# Side-chain swaps in a minibinder against a MaoC/PaaZ domain protein

The target was a MaoC/PaaZ C-terminal domain-containing protein from an uncultured Serinicoccus species.

Target sequence: MSADTHPAPGSPLPSRVRFTSRTQLVRYAGAAQDPSPIHFDDSYARDRGFPSVIVHGFLKAGLLEELALGWAPPGSWIQQFAVRYRGIDLVGSPLLCQGVVTDVTADGVVGLELWIEDEAGHRTTDVRARLHWEGRS

Starting minibinder: LDVEMPFGFKKIKDASDAGKTITVPVKVRLADGSEIPFKLTAIPIEKGVVRGILQNVDKPEQKREFIFNPAAIFLDILLRADALQ

The predicted pose of the binder on its target:
């Protein structure tokens, strides 16, 4: 199917597994100005009831944006993005990034549902997005 | 904790393309249905490069500043972080 054809509602996006590292989280804290110790200090995270440090929410949103923009034609961009955080993800745990097309408007805007599943199949992060699809009509 | 954060990126991109600073609301909805009012101020620096200031309206000391491309906001923050490898 060519890049000029809008995807059909119900079409899945190719899935992607992503991993994070402690070094990546330290760098991300700087870039996003989110240096909360829960992202880099195991003792702080354990005191709050987590087994280890947790991944930044905006980092996970970036992984889902990567999923969508890596699938869409070059020049596509996100018009709207509503993220919902339902659970945490630990550093180093696999993050299964998935998505599906929910609708396409008459003017060609593509609606998406995107999410991250942990290894147990729980959705830890959900996104509803609207995508400007850079396709010729 | 179930937290929803809606972002209206089209307004930010349109303003950035026009070289204009814009502030948009980001209403953070908590699991109990309550909302925390945030705002995102997007200050264009140059083509494709925007300084964002995400701030709690009621607690203005709670803010974050970051650089992003308005076409791919969260992804660009991630790519900038990864470029330090």
């Amino acid at each position: 199917m060519s890049a000029d054809t809008h995807p059909a509602p119900g079409s899945p996006l190719p899935s992607r597994v992503r991993f994070t590292s402690r070094t990546q989280l330290v760098r991300y804290a700087g870039a996003a100005q989110d240096p909360s110790p829960i992202h880099f200090d195991d003792s702080y995270a354990r005191d709050r009831g987590f087994p280890s440090v947790i991944v930044h929410g905006f980092l996970k949103a970036g992984l889902l944006e990567e999923l969508a923009l890596g699938w869409a034609p070059p020049g596509s961009w996100i018009q709207q993005f509503a993220v919902r955080y339902r659970g945490i993800d630990l550093v180093g745990s696999p993050l299964l990034c998935q998505g599906v097309v929910t609708d396409v408007t008459a003017d060609g805007v593509v609606g998406l549902e995107l999410w991250i599943e942990d290894e147990a199949g729980h959705r830890t992060t959900d996104v509803r997005a609207r995508l400007h699809w850079e396709g010729r009509s | 904790l179930d937290v929803e954060m809606p972002f209206g990126f089209k307004k930010i991109k349109d303003a950035s393309d026009a070289g204009k600073t814009i502030t948009v609301p980001v209403k953070v909805r908590l699991a109990d249905g309550s909302e925390i009012p945030f705002k995102l101020t997007a200050i264009p620096i140059e083509k494709g490069v925007v300084r964002g200031i995400l701030q709690n309206v009621d607690k203005p000391e709670q803010k974050r500043e970051f650089i992003f491309n308005p076409a791919a906001i969260f992804l660009d923050i991630l790519l900038r972080a990864d470029a330090l490898q």

All structures and all changes in binding described here were computed, and none was checked by measurement.

## Step 1: D2S/F66L/A71G/A81I

With D2S/F66L/A71G/A81I, the variant came out far behind the starting design in the prediction. Binder D2 had formed a salt bridge with target R84, and binder A81 had rested against target Y28, while the other two positions only grazed the target. The variant could not be placed reliably, so neither its new contacts nor the responsible swap could be identified.

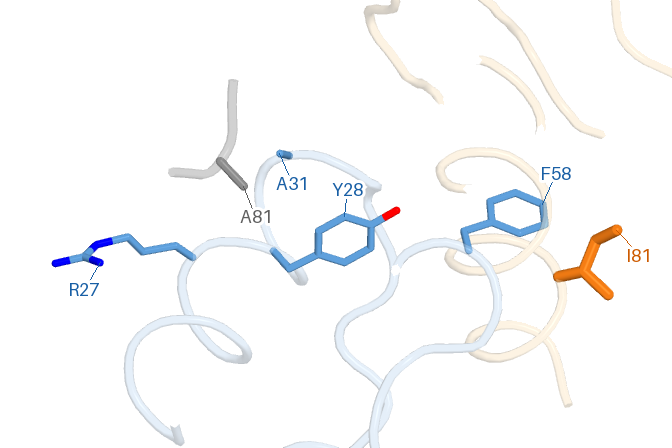
A81I overlaid on the earlier design's pose, with the old side chain gray, the new one orange and target R27, Y28, A31 and F58 blue. Dashes in these pictures mark polar contacts in a single prediction; some don't hold up in repeat predictions, and the text doesn't count them.

## Step 2: L1Q/M5P/G8A/A72I

L1Q/M5P/G8A/A72I sent computed binding sharply down. Of the four binder residues, only M5, in the first strand, had substantial contacts: it lay against target F58 and shared a backbone hydrogen bond with target V83. Proline lacks an amide hydrogen and may have disrupted this strand pairing, but the swap was not isolated and no dependable pose emerged.

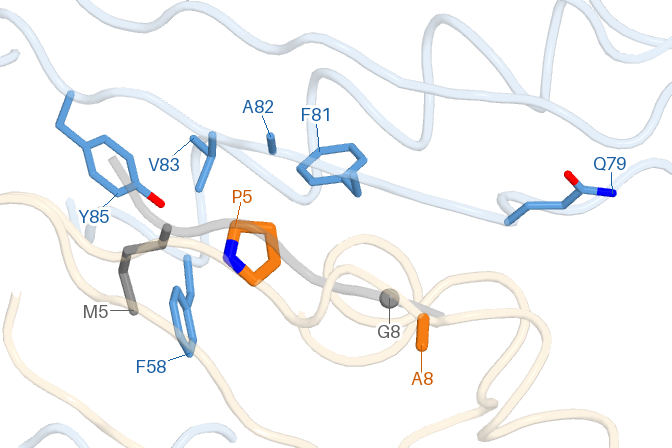
M5P and G8A overlaid on the earlier design's pose, with target F58, Q79, F81, A82, V83 and Y85.

## Step 3: V3P/E65R/F66R/I73M

The modelled interface deteriorated severely with V3P/E65R/F66R/I73M. The backbones of binder V3, E65 and I73 had been hydrogen-bonded to target Y85, Q33 and E65, respectively. A proline in the first strand or two adjacent arginines in the fifth could each have been disruptive, and the uncertain pose left the cause open.

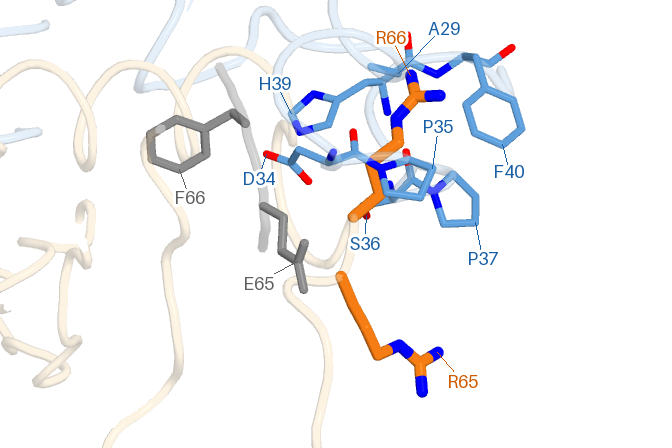
F66R and E65R overlaid on the earlier design's pose, with target A29, D34, P35, S36, P37, H39 and F40.

## Step 4: F66K

F66K alone made the modelled interaction much weaker. Binder F66 had only brushed target A31, A32 and F58, yet the lysine variant had no reliable placement. Such light contacts do not explain the loss. The ring may instead support the binder's own fold, which would also fit the leucine and arginine variants.

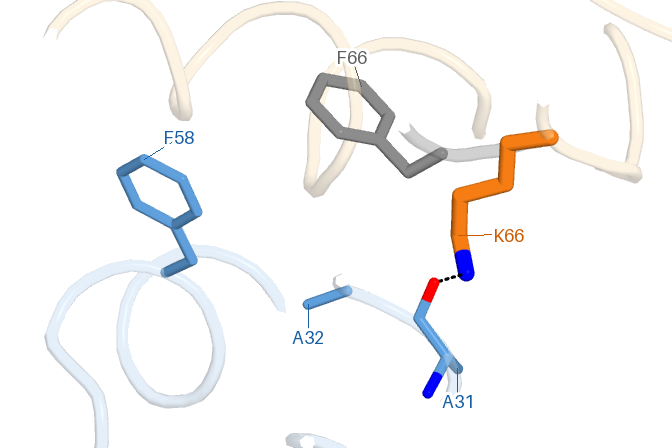
F66K with target A31, A32 and F58.

## Step 5: F7N

Computed binding went down steeply with F7N. Binder F7 had pressed against target F58 and paired its backbone with target F81, whereas asparagine only skimmed target Q80. The strand slipped by two residues: binder L1 replaced V3 opposite target Y85, and binder V3 replaced M5 opposite target V83. This suggested that the phenyl ring held the strand in register.

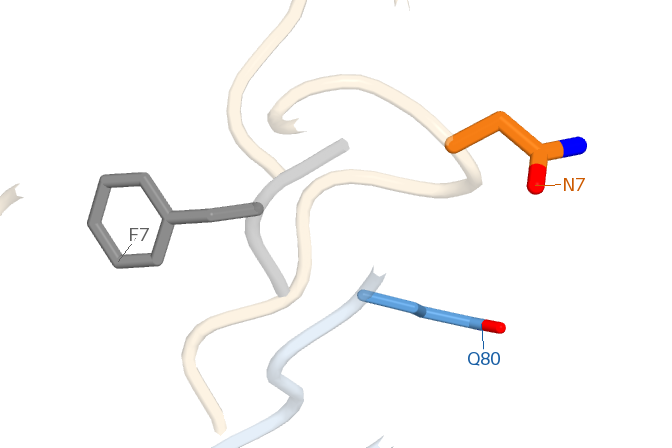
F7N near target Q80, with the old binder overlaid on the new pose.

## Step 6: F7Y

F7Y also came out far behind in the prediction. The tyrosine lost the contacts with target F58 and F81, the strand slid in the same way, and binder M5 again left target F58. An aromatic ring was therefore not sufficient, perhaps because this nonpolar site could not accommodate a hydroxyl group.

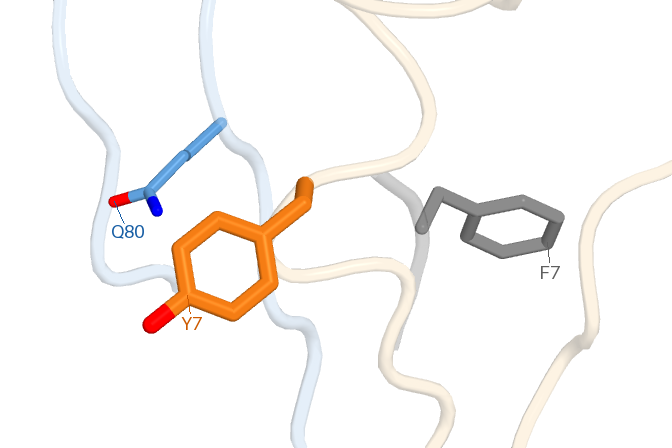
F7Y near target Q80, with the old binder overlaid on the new pose.

## Step 7: L54E

With L54E, the modelled interaction got weaker. Position 54, in the binder's fourth strand, stayed against target F58, so a carboxylate probably paid a desolvation cost where leucine had not. Binder R64 traded its packing with target D34 for contact with F58. New contacts from binder F7 and L84 to target F81 and R27, respectively, did not compensate.

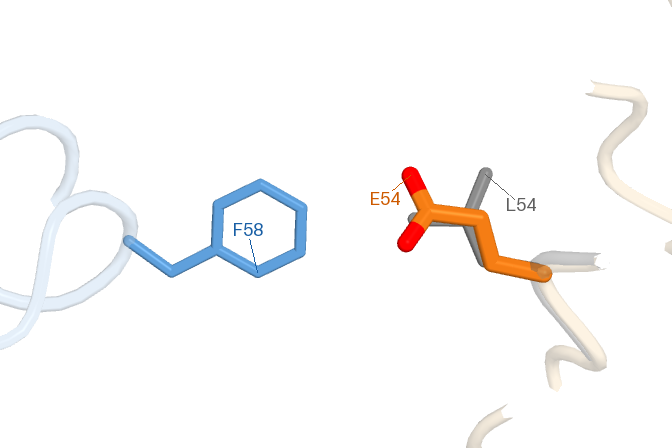
L54E with target F58.

## Step 8: K10R

K10R caused a large deterioration of the modelled interface. Binder K10, in the first helix, had lain along target W77 and Q79 and formed a backbone hydrogen bond with Q79. Arginine kept only the W77 contact, and binder E65 lost its bond to target Q33. Since the charge was unchanged, the bulkier guanidinium group was the likely misfit.

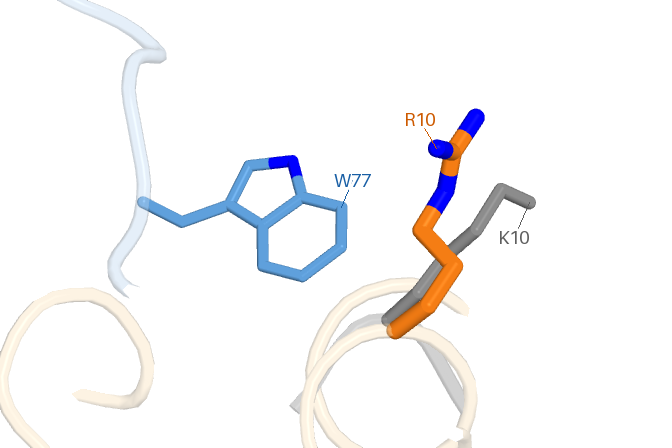
K10R near target W77, with the old binder overlaid on the new pose.

## Step 9: M5E

M5E lowered computed binding greatly. The glutamate kept methionine's contact with target F58 and backbone bond to V83, and also reached Y85, while binder F74 gained contact with target E65. No contact was lost to account for the result, but burying a charge between aromatic rings was probably costly.

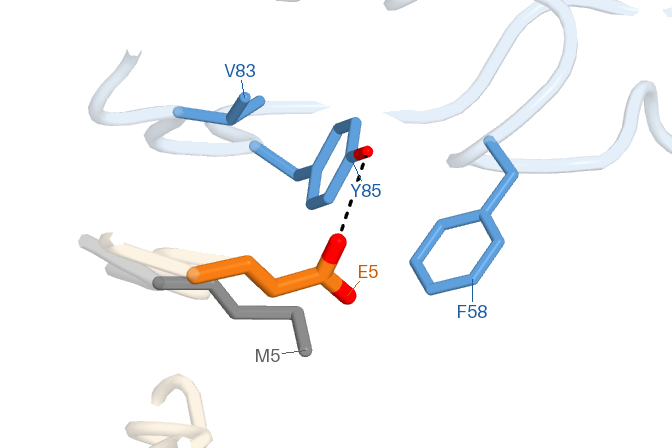
M5E with target F58, V83 and Y85.

## Step 10: P6T

P6T came out ahead in the prediction. Binder P6 had only glanced off target F81 and A82, whereas threonine settled against A82. Binder R64 also reached target F58, although binder I77 lost target A31. Threonine is β-branched and favors extended backbones, so it probably suited the paired strand better than proline. This variant became the working design.

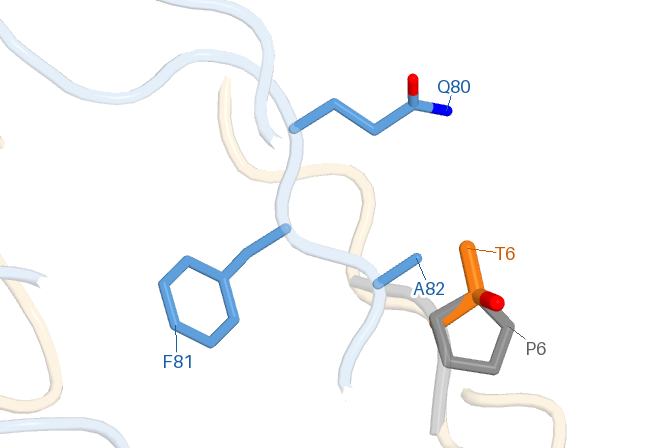
P6T with target Q80, F81 and A82.

## Step 11: K13H

K13H left computed binding essentially unchanged. Both side chains rested on target W77 from the binder's first helix, suggesting that a full positive charge was unnecessary there. Binder F9 and I77 picked up target Q79 and A31, respectively, without evident benefit, and the swap was not adopted at this step.

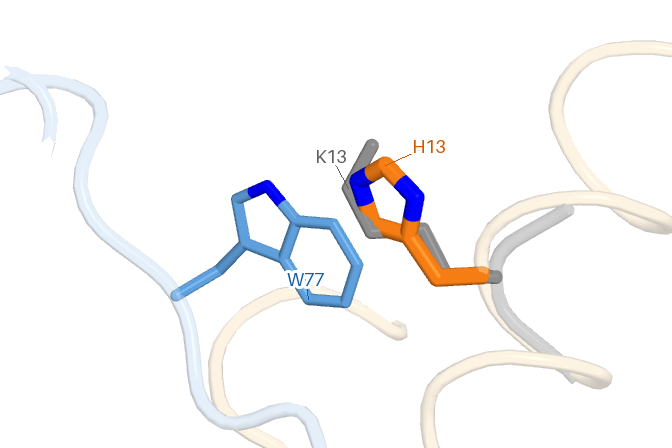
K13H with target W77.

## Step 12: M5L/F7V/A71W/A81Q

The modelled interaction became far weaker than in the working design with M5L/F7V/A71W/A81Q. Binder positions 5 and 7 kept their backbone bonds, but both lost target F58, the leucine lying against target V83 instead. Binder W71 retained target W77 but lost alanine's backbone bond to I78, while binder Q81 added target Q24 and R27 to its Y28 contact. Uncovering F58 was a plausible cause, though no swap was isolated.

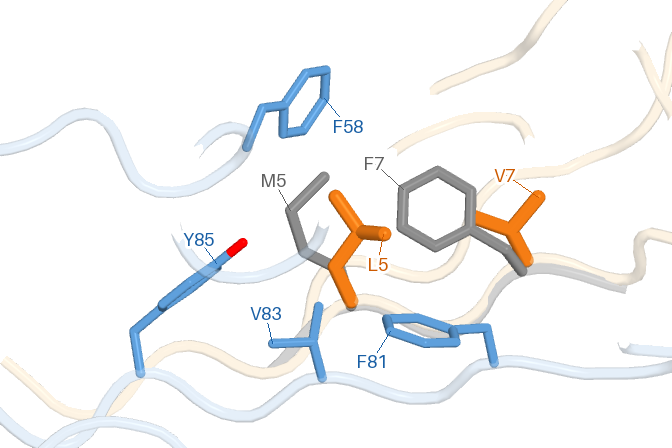
M5L and F7V with target F58, F81, V83 and Y85.

## Step 13: M5L/F7M/K13A/E65D

M5L/F7M/K13A/E65D fell well behind in the prediction, by a large margin. This time binder L5 stayed on target F58, and binder D65 preserved the backbone bond to target Q33. However, binder M7 lost F58, and binder A13 no longer reached target W77. Either loss of packing against an aromatic ring could have contributed.

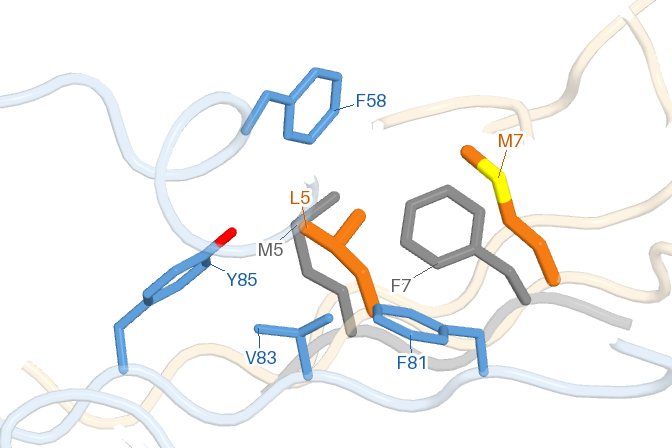
M5L and F7M with target F58, F81, V83 and Y85.

## Step 14: F7L/L54R/F74L/L78Q

Computed binding went down with F7L/L54R/F74L/L78Q. Binder L7 and R64 lost target F58, though binder R54 still touched it. In the second helix, binder L74 kept most of the phenylalanine's contacts but no longer packed against target E65. Binder Q78 gave up packing with target L59 and L63 for contact with G62 and a hydrogen bond to the L63 backbone. Reduced nonpolar burial was a likely, shared cause.

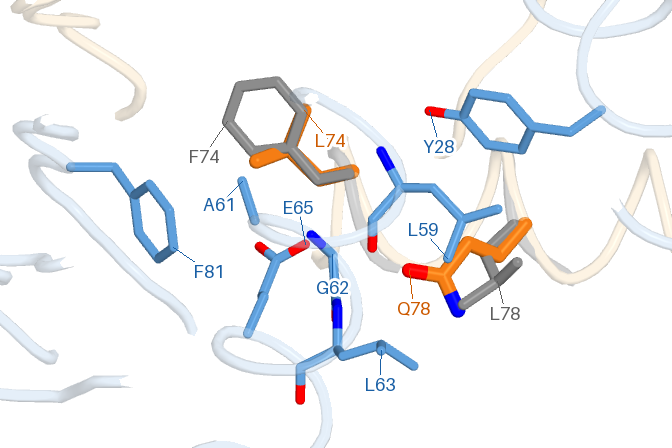
F74L and L78Q with target Y28, L59, A61, G62, L63, E65 and F81.

## Step 15: D2N

With D2N, the modelled interaction was about as strong as before. Binder D2 lost its salt bridge and packing with target R84, and the asparagine only brushed target R84, Y85 and R86. The ion pair, formed from a terminal loop, apparently contributed little. The working design kept D2.

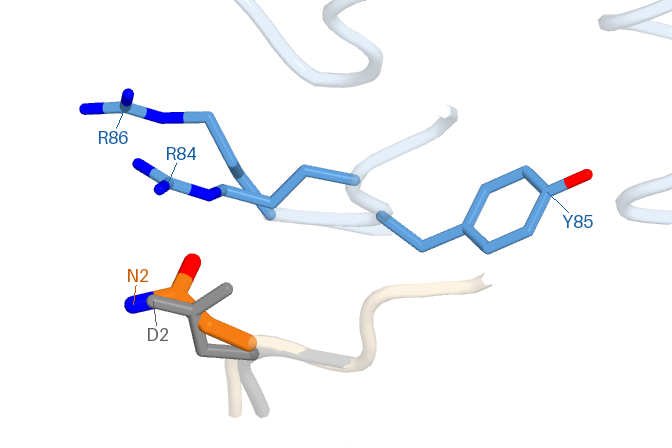
D2N with target R84, Y85 and R86.

## Step 16: L1F/K13H/A71K/I73P

The modelled interface improved with L1F/K13H/A71K/I73P. Binder L1 had made only fleeting contacts, whereas phenylalanine spread across target Y85, R86, G87 and I88. Binder H13 and K71 maintained contact with target W77, and K71 kept the backbone bond to target I78. Binder P73, lacking an amide hydrogen, gave up a bond to target E65. Elsewhere, binder F66 closed on target A32, and binder D82 hydrogen-bonded to target Q24.

The larger terminal ring offered a plausible explanation, but only K13H had been tested alone, with no clear effect. All four swaps entered the working design.

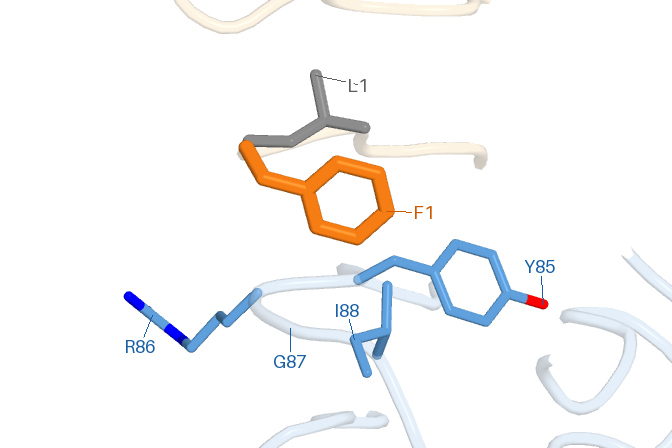
L1F with target Y85, R86, G87 and I88.

## Step 17: L75K

L75K came out level with the working design in the prediction. Like leucine, the lysine in the binder's second helix lay against target E66 and bonded to target E65 through its backbone. No salt bridge appeared despite these acidic neighbors, and the swap was not kept.

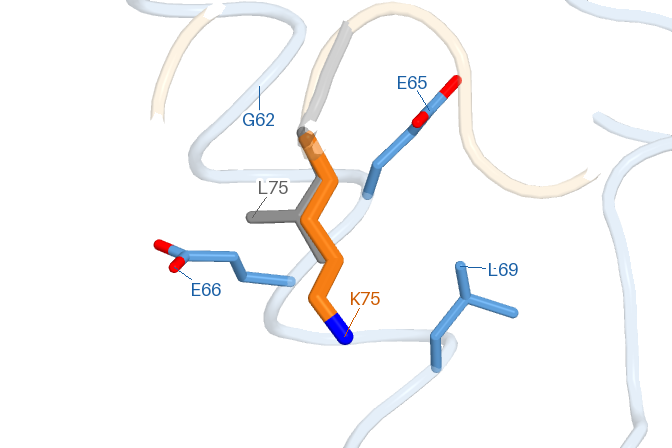
L75K with target G62, E65, E66 and L69.

## Final design and target preferences

The best design was that of step 16, carrying L1F/P6T/K13H/A71K/I73P. It came out far ahead of the starting design in the prediction, with a confidently modelled interface.

Final sequence: FDVEMTFGFKKIHDASDAGKTITVPVKVRLADGSEIPFKLTAIPIEKGVVRGILQNVDKPEQKREFIFNPKAPFLDILLRADALQ

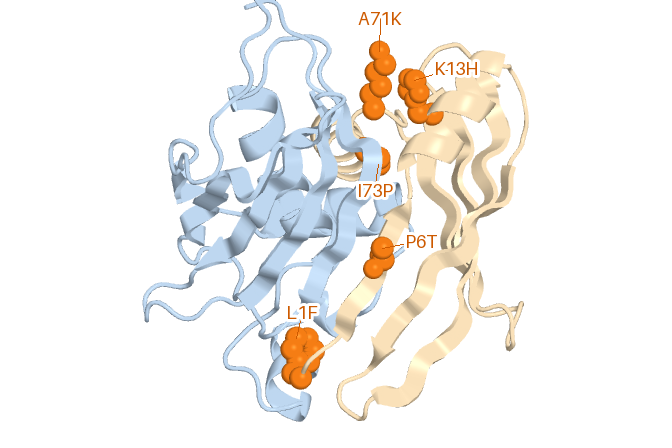
The final complex, with the target pale blue, the binder pale orange and side chains that differ from the start as orange spheres.

The predictions favored a binder whose residues 3, 5, 7, 9 and 10 paired through their backbones with target Y85, V83, F81 and Q79. Threonine suited binder position 6 better than proline, and every variant that added proline to this strand fell behind. Nonpolar cover of target F58 appeared central, with methionine at binder position 5, phenylalanine at 7 and leucine at 54. No replacement for F7 kept that contact.

The best model also placed binder F74 and L78 against the target helix spanning F58 to E66, retained binder F66, and set binder K10, H13 and K71 against target W77. Phenylalanine at binder position 1 covered the target's Y85–I88 segment, although its individual benefit remained unproven. Binder positions 2, 13 and 75 tolerated the single changes in charge that were tried. The predictions disfavored glutamate beside target F58, polar groups at binder position 7, arginine at 10 and lysine at 66.